A binder for this site has to cover nonpolar side chains while also satisfying exposed backbone groups and accommodating nearby charges. The target, an IclR-ED domain-containing protein from a Deltaproteobacteria bacterium, presents this mixture across strands, helices and loops. All structures and binding outcomes here are computed, not measured.

Target: MALIDDPTVVASLLTQMEAQLPISAQVTPEVRHMLRARKVLIPAHRRVQIEHVMYAGDEGGIVCGLAFPGSSREAVVISLTHLRIAAAHPLANAIREYQRTRVHKLSQSR

Starting minibinder, 76 residues: MEERLKRGSLIVDRYKTDDPEEKKKLLQEAVEKVADRFNIEKGSEEEKKFAKKLLKYLEEATKDPEEFTITINILI

Backbone model:
């Protein structure tokens, strides 16, 4: 019973992302700042690789396991909604639509 | 966006261990904590899929160091 995500959209997007892993992404400056405050050091250019993707239920949504230079000591799992995918990537439009819809629904909740 | 980041972070405490069984236990506990945080029904197929994939990632991400940190951004 999805109140936030459409399960058909999620199933399709997860399948497509898994088939194209790893996927290059960028964390936002806000995420990098928060992680840095906790001693998790993302490079200044903020580029990361999505190496795993999984579904954390309707409440968690699509979440991504990251890799980046220096990440051998750090596991970072982050919602897909906090990642920026290059416009040229084949899945960019599908990812952006998922992100937009989920963020909108989350802003209406509660 | 910044407000959601403040609400949503989950960090598993840093641990230092050279004991493979202790590491396995700690990673299993982290997976359970994350599943509970996201209210994934215990015993469900959804929980089994999530746990299997998350544990695989955590093992790969922490295989070399004596300590690890898990950071989860949760938006509710």
């Amino acid at each position: 019973m999805a109140l936030i995500d459409d399960p058909t959209v999620v199933a399709s997007l997860l399948t497509q992302m898994e088939a194209q892993l790893p996927i290059s992404a960028q964390v936002t400056p806000e995420v990098r700042h928060m992680l840095r405050a906790r001693k998790v050091l993302i490079p200044a250019h903020r580029r990361v690789q999505i190496e795993h993707v999984m579904y954390a239920g309707d409440e968690g949504g699509i979440v991504c396991g990251l890799a980046f230079p220096g990440s051998s000591r750090e596991a970072v799992v982050i919602s897909l909604t906090h990642l920026r995918i290059a416009a040229a990537h084949p899945l960019a439009n599908a990812i952006r639509e998922y992100q937009r819809t989920r963020v909108h629904k989350l802003s209406q909740s509660r | 966006m910044e407000e959601r980041l403040k609400r949503g972070s989950l960090i598993v405490d840093r641990y230092k261990t050279d004991d493979p069984e202790e590491k396995k236990k700690l990673l299993q506990e982290a997976v359970e904590k994350v599943a509970d945080r996201f209210n994934i029904e215990k015993g469900s197929e959804e929980e089994k899929k999530f746990a299997k994939k998350l544990l695989k990632y955590l093992e790969e991400a922490t295989k070399d160091p004596e300590e690890f940190t898990i950071t989860i951004n949760i938006l509710i």

At the start, the binder's third helix lays F50, L54 and Y57 against the target's strands, while its second strand pairs with the backbone of target A75 and V77. Each step mutates the best design so far, and mutations carry forward only if predicted binding improves.

## Step 1: Loops and second strand

Note on N39→H + I70→V + I76→N: predicted binding stays about the same. Binder H39 preserves the hydrogen bond to target E59, while V70 and N76 only graze the target. Extra backbone pairing along the second strand brings no evident benefit.

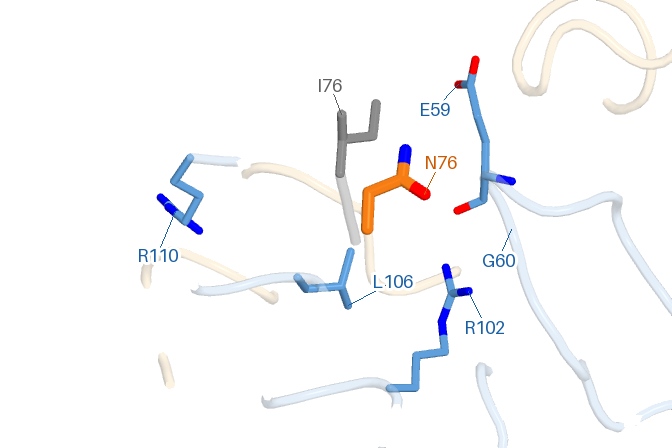
I76→N near target E59, G60, R102 and L106, with the old side chain gray, the new one orange and target residues blue. Dashes in these pictures mark polar contacts in a single prediction; the text counts only contacts that most of the models share.

## Step 2: An isomer and a histidine

L5→I + N39→H is roughly binding-neutral in the prediction. In the binder's first helix, I5 keeps contact with target M34 but gives up E30 and H82, suggesting that those contacts matter little. Binder H39 again bonds to target E59.

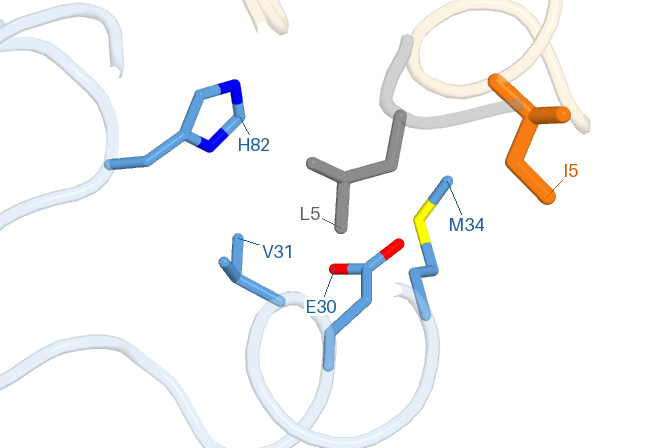
L5→I beside target E30, V31, M34 and H82.

## Step 3: Charge reversals

Basically, E2→R + R4→D leaves predicted binding about where it was. Near the binder's N-terminus, E2 sits close to the like-charged target E30, whereas R2 touches target S109. Binder D4 loses a glancing contact with target V103. Removing an apparent repulsion need not pay.

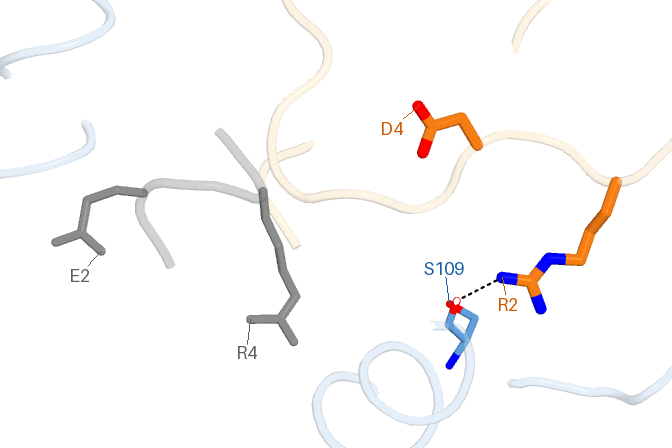
E2→R + R4→D with target S109, the old binder overlaid on the new pose.

## Step 4: Both strands and a loop

Model output for V12→H + P65→A + I74→V: improved binding to the target. None of the old residues makes steady contact. Now binder H12, in the first strand, rests on target R38 and hydrogen-bonds to its backbone. Loop residue A65 meets target R73, and the backbone of binder V74 bonds to target H82. Any of these could contribute, and all three mutations carry forward.

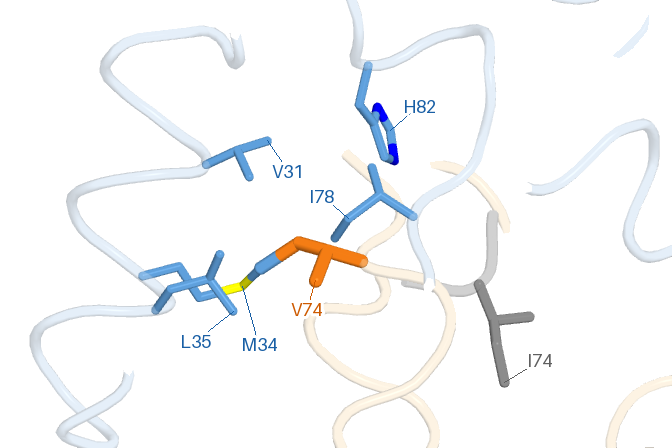
I74→V near target V31, M34, I78 and H82, the old binder overlaid on the new pose.

## Step 5: Third helix and tail

Note on E46→H + Y57→V + I76→H: predicted binding goes down. Binder Y57 lies against target H52, G65, L66 and A75 to V77, hydrogen-bonding to the backbone of L66 and V76. Valine, short and without a hydroxyl, keeps only target H52. That is a likely cause, although binder H46 and H76 also change partners.

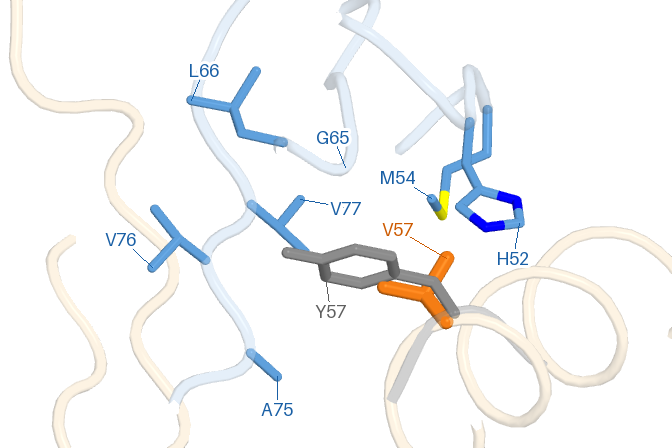
Y57→V among target H52, G65, L66 and A75 to V77.

## Step 6: Second strand and tail

T71→V + I76→N is a predicted loss for binding. Binder V71 keeps its backbone pairing and adds packing against target L35 and R38. Position 76 exchanges target H82 for L106 and a hydrogen bond to R102. Binder E46 loses its bond to target G57, but the contacts offer no clear explanation.

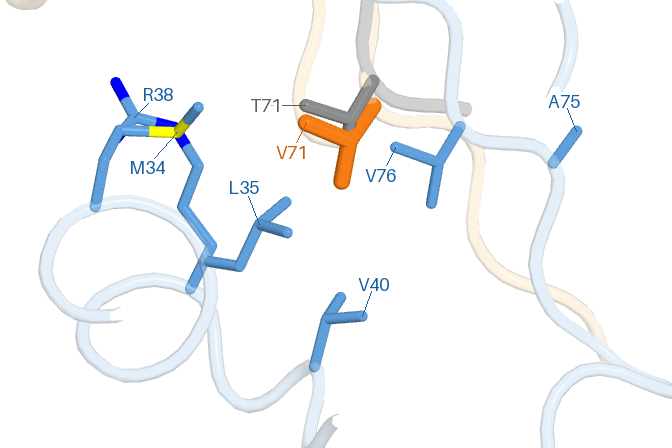
T71→V near target L35, R38 and A75.

## Step 7: First and third helices

Basically, R7→K + F50→S pushes predicted binding sharply downward. The ring of binder F50 covers target M54, Y55 and A56, a patch that small, polar serine hardly reaches. Neighbouring hydrogen bonds disappear too. Since binder R7 only brushes target E59, the missing ring is the likelier cause.

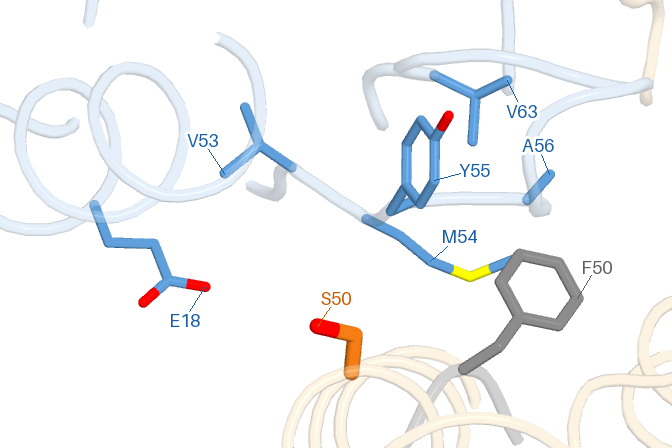
F50→S beside target M54, Y55 and A56.

## Step 8: Larger rings

Model output for H12→Y + E46→W: greatly impaired binding to the target. Binder Y12 still lies on target R38, and W46 settles against target Y55 and G57, but both positions lose their hydrogen bonds to target backbone. Lost polar contacts or poorly accommodated bulk may be responsible.

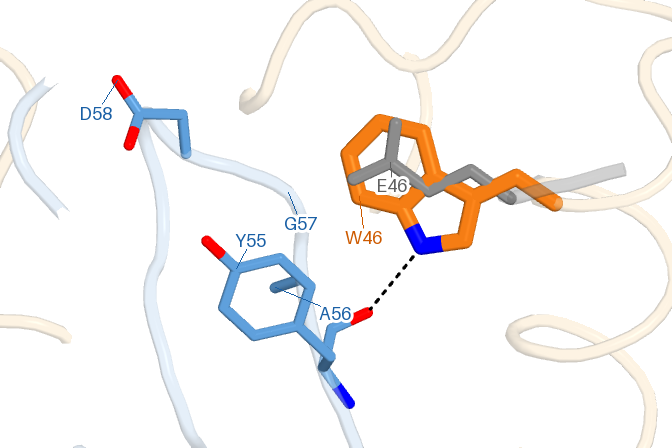
E46→W beside target Y55 to D58.

## Step 9: Longer side chains

Note on N39→Q + T69→I + I70→W: predicted binding goes down. Binder Q39 lets go of target E59, I69 loses backbone pairing with target R73 and A75, and W70 still only skims target A75. Side-chain changes can apparently disturb pairing even though the backbone groups remain available.

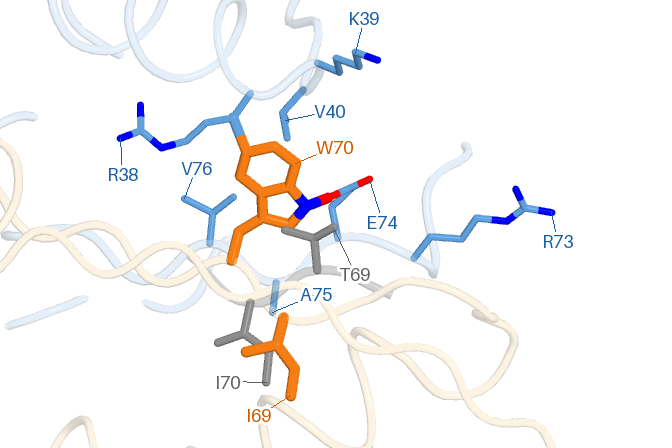
T69→I + I70→W near target R38 and R73 to V76.

## Step 10: Two acids and a leucine

M1→E + I40→L + I72→D is a large loss for predicted binding. Binder position 1 stays out of contact, and loop residue L40 keeps target A56. In the second strand, however, D72 nearly abandons the packing of I72 against target V77. Placing a charge beside that nonpolar group is plausibly the main cost.

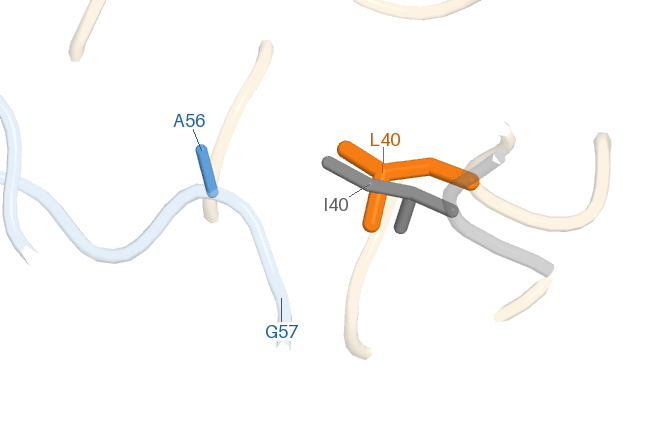
I40→L beside target A56 and G57.

## Step 11: Nonpolar exchanges

Basically, L58→M + F68→A pushes modelled binding downward. Binder M58 sits more firmly on target A75, but A68 scarcely reaches target R73, where F68 used to rest. A ring offers arginine a broad surface, and the new helix contact seems not to compensate.

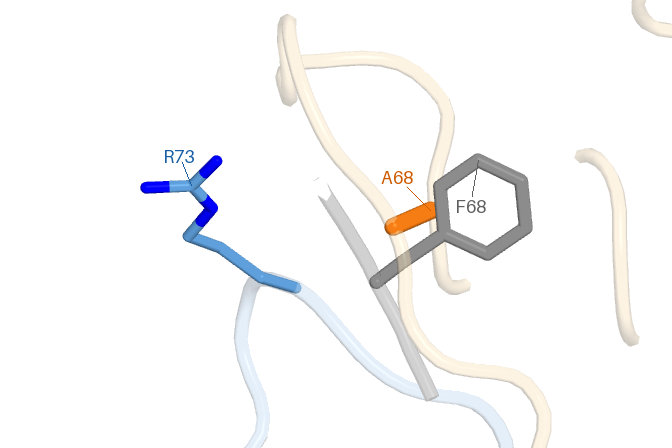
F68→A beside target R73.

## Step 12: Charged replacements

Model output for Y57→R + E67→R + T69→D: severely impaired binding, with a shifted pose. Of the tyrosine's partners, binder R57 retains only target H52, and it bonds to the backbone of target E74 instead. Binder R67 makes no stable contact, and D69 trades backbone pairing for a salt bridge to target R73. The new polar contacts appear to be poor substitutes.

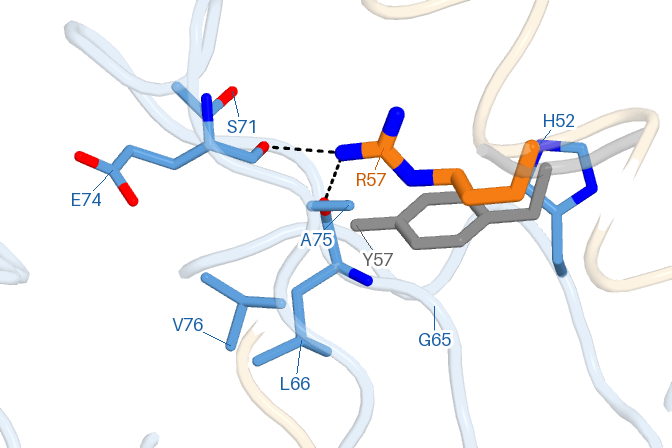
Y57→R among target H52, L66, E74 and V76.

## Step 13: Third helix and second strand

Note on E46→Q + L54→A + I72→L: predicted binding goes down. Binder Q46 bonds to the backbone of target Y55 rather than G57, A54 largely uncovers target M54, and L72 stays on target V77. Binder F50 also leaves target Y55, so thinner helix packing is a reasonable suspect.

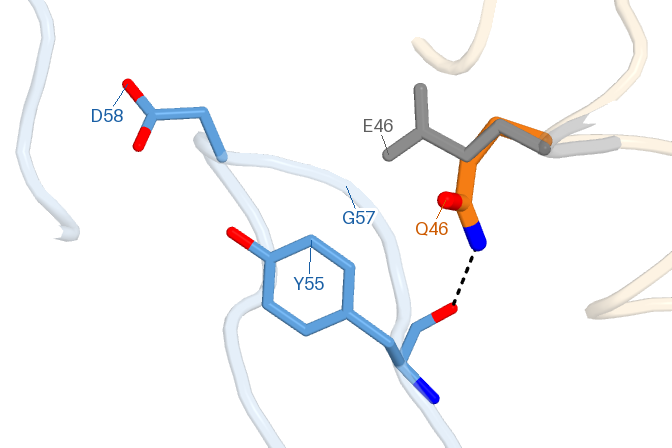
E46→Q near target Y55, G57 and D58.

## Step 14: Three helical positions

L5→Y + K56→L + E60→D is predicted to be about binding-neutral. Binder Y5 leaves target L106 and S107, and L56 loosens from target H52. Binder D60 loses the hydrogen bond to that histidine and approaches the like-charged target E51. The original contacts therefore look dispensable.

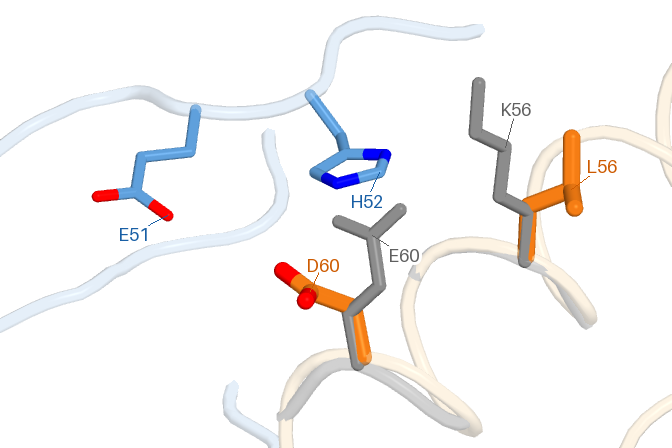
E60→D + K56→L beside target E51 and H52.

## Step 15: Glycine and polar groups

Basically, Y57→G + N73→D + V74→Q pushes predicted binding downward. Glycine removes the tyrosine's packing and hydrogen bonds, and the pose shifts. Binder D73 bonds to target S79 and H82, and Q74 to target G60, S79, T81 and R102. These bonds seemingly cannot offset what is lost.

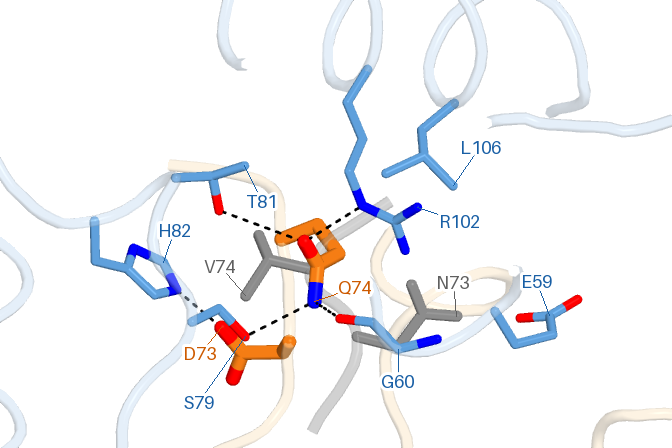
V74→Q + N73→D near target S79, T81, H82 and R102, the old binder overlaid on the new pose.

## Step 16: Three aromatics

Model output for R4→W + R14→Y + V74→W: essentially unaltered binding. Binder W4 leaves target L106, Y14 remains out of contact, and W74 swaps a backbone bond to target H82 for light touches. None of the rings finds a snug seat, which may explain the indifference.

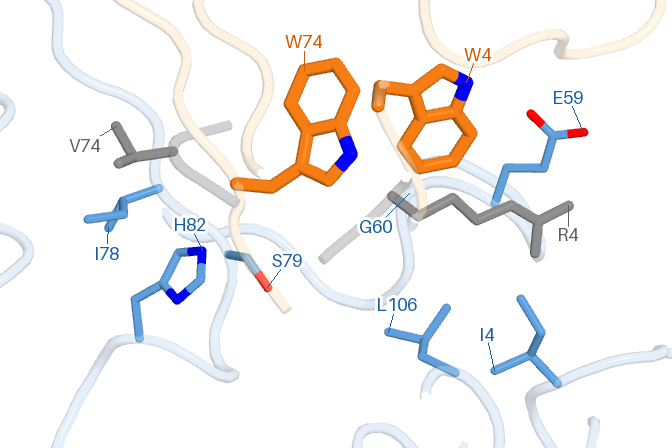
V74→W + R4→W with target E59, S79, H82 and L106.

## Step 17: First helix and second strand

L5→I + N73→Y is a gain for predicted binding, and both mutations are kept. Binder N73 offers only backbone pairing with target V77. Y73 extends that pairing to target S79 and sets its ring against target V31, M34 and H82. Binder I5 has no lasting contact, so covering this largely nonpolar patch is the probable benefit, though Y73 is never tested alone.

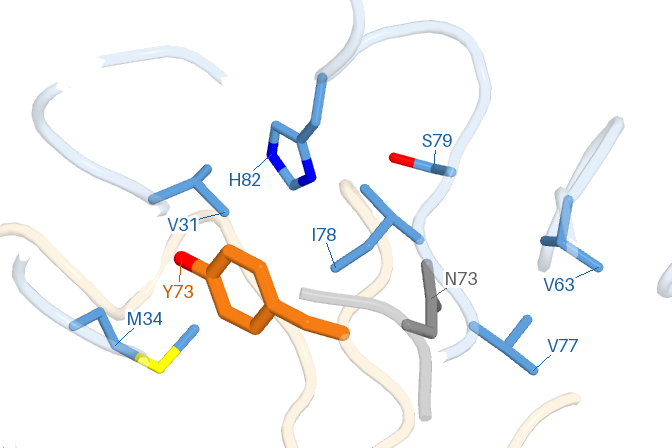
N73→Y among target V31, M34, V77, S79 and H82.

## What the predictions favor

The best design overall carries L5→I + V12→H + P65→A + N73→Y + I74→V and is predicted to bind far better than the start.

Final sequence: MEERIKRGSLIHDRYKTDDPEEKKKLLQEAVEKVADRFNIEKGSEEEKKFAKKLLKYLEEATKDAEEFTITIYVLI

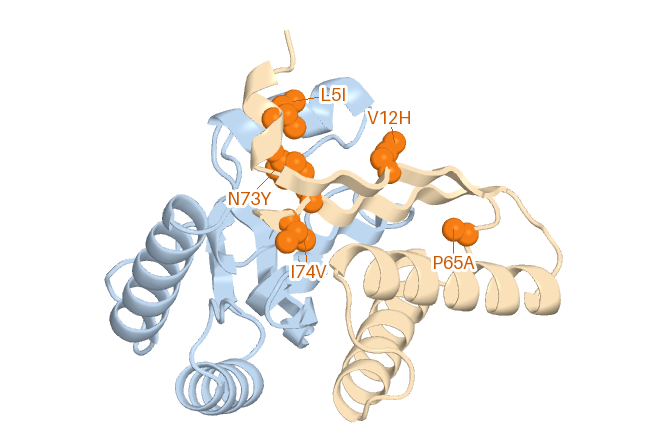
The final complex, with the target pale blue, the binder pale orange and side chains that differ from the start as orange spheres.

Because mutations come in groups, individual roles are inferences. On the binder's third helix, the predictions favor an aromatic F50 and a sizeable nonpolar L54 over target M54, plus Y57, which combines ring packing with hydrogen bonds to target backbone.

Along the second strand, they favor unbroken backbone pairing from target R73 to S79, with threonines at binder positions 69 and 71. They also favor a ring at 68 against target R73, a nonpolar residue at 72 on target V77, and tyrosine at 73 facing the target's helices. Histidine at binder position 12 suits target R38, and asparagine or histidine at 39 suits target E59.

Binder positions 2, 4, 5, 56 and 60 appear tolerant. The predictions disfavor shrinking the main packing residues, putting charges at 57 or 72, and giving up strand pairing for side-chain contacts. Replacing binder E46 also calls for caution: every replacement accompanies a predicted loss, although its own hydrogen bond is absent from the final design.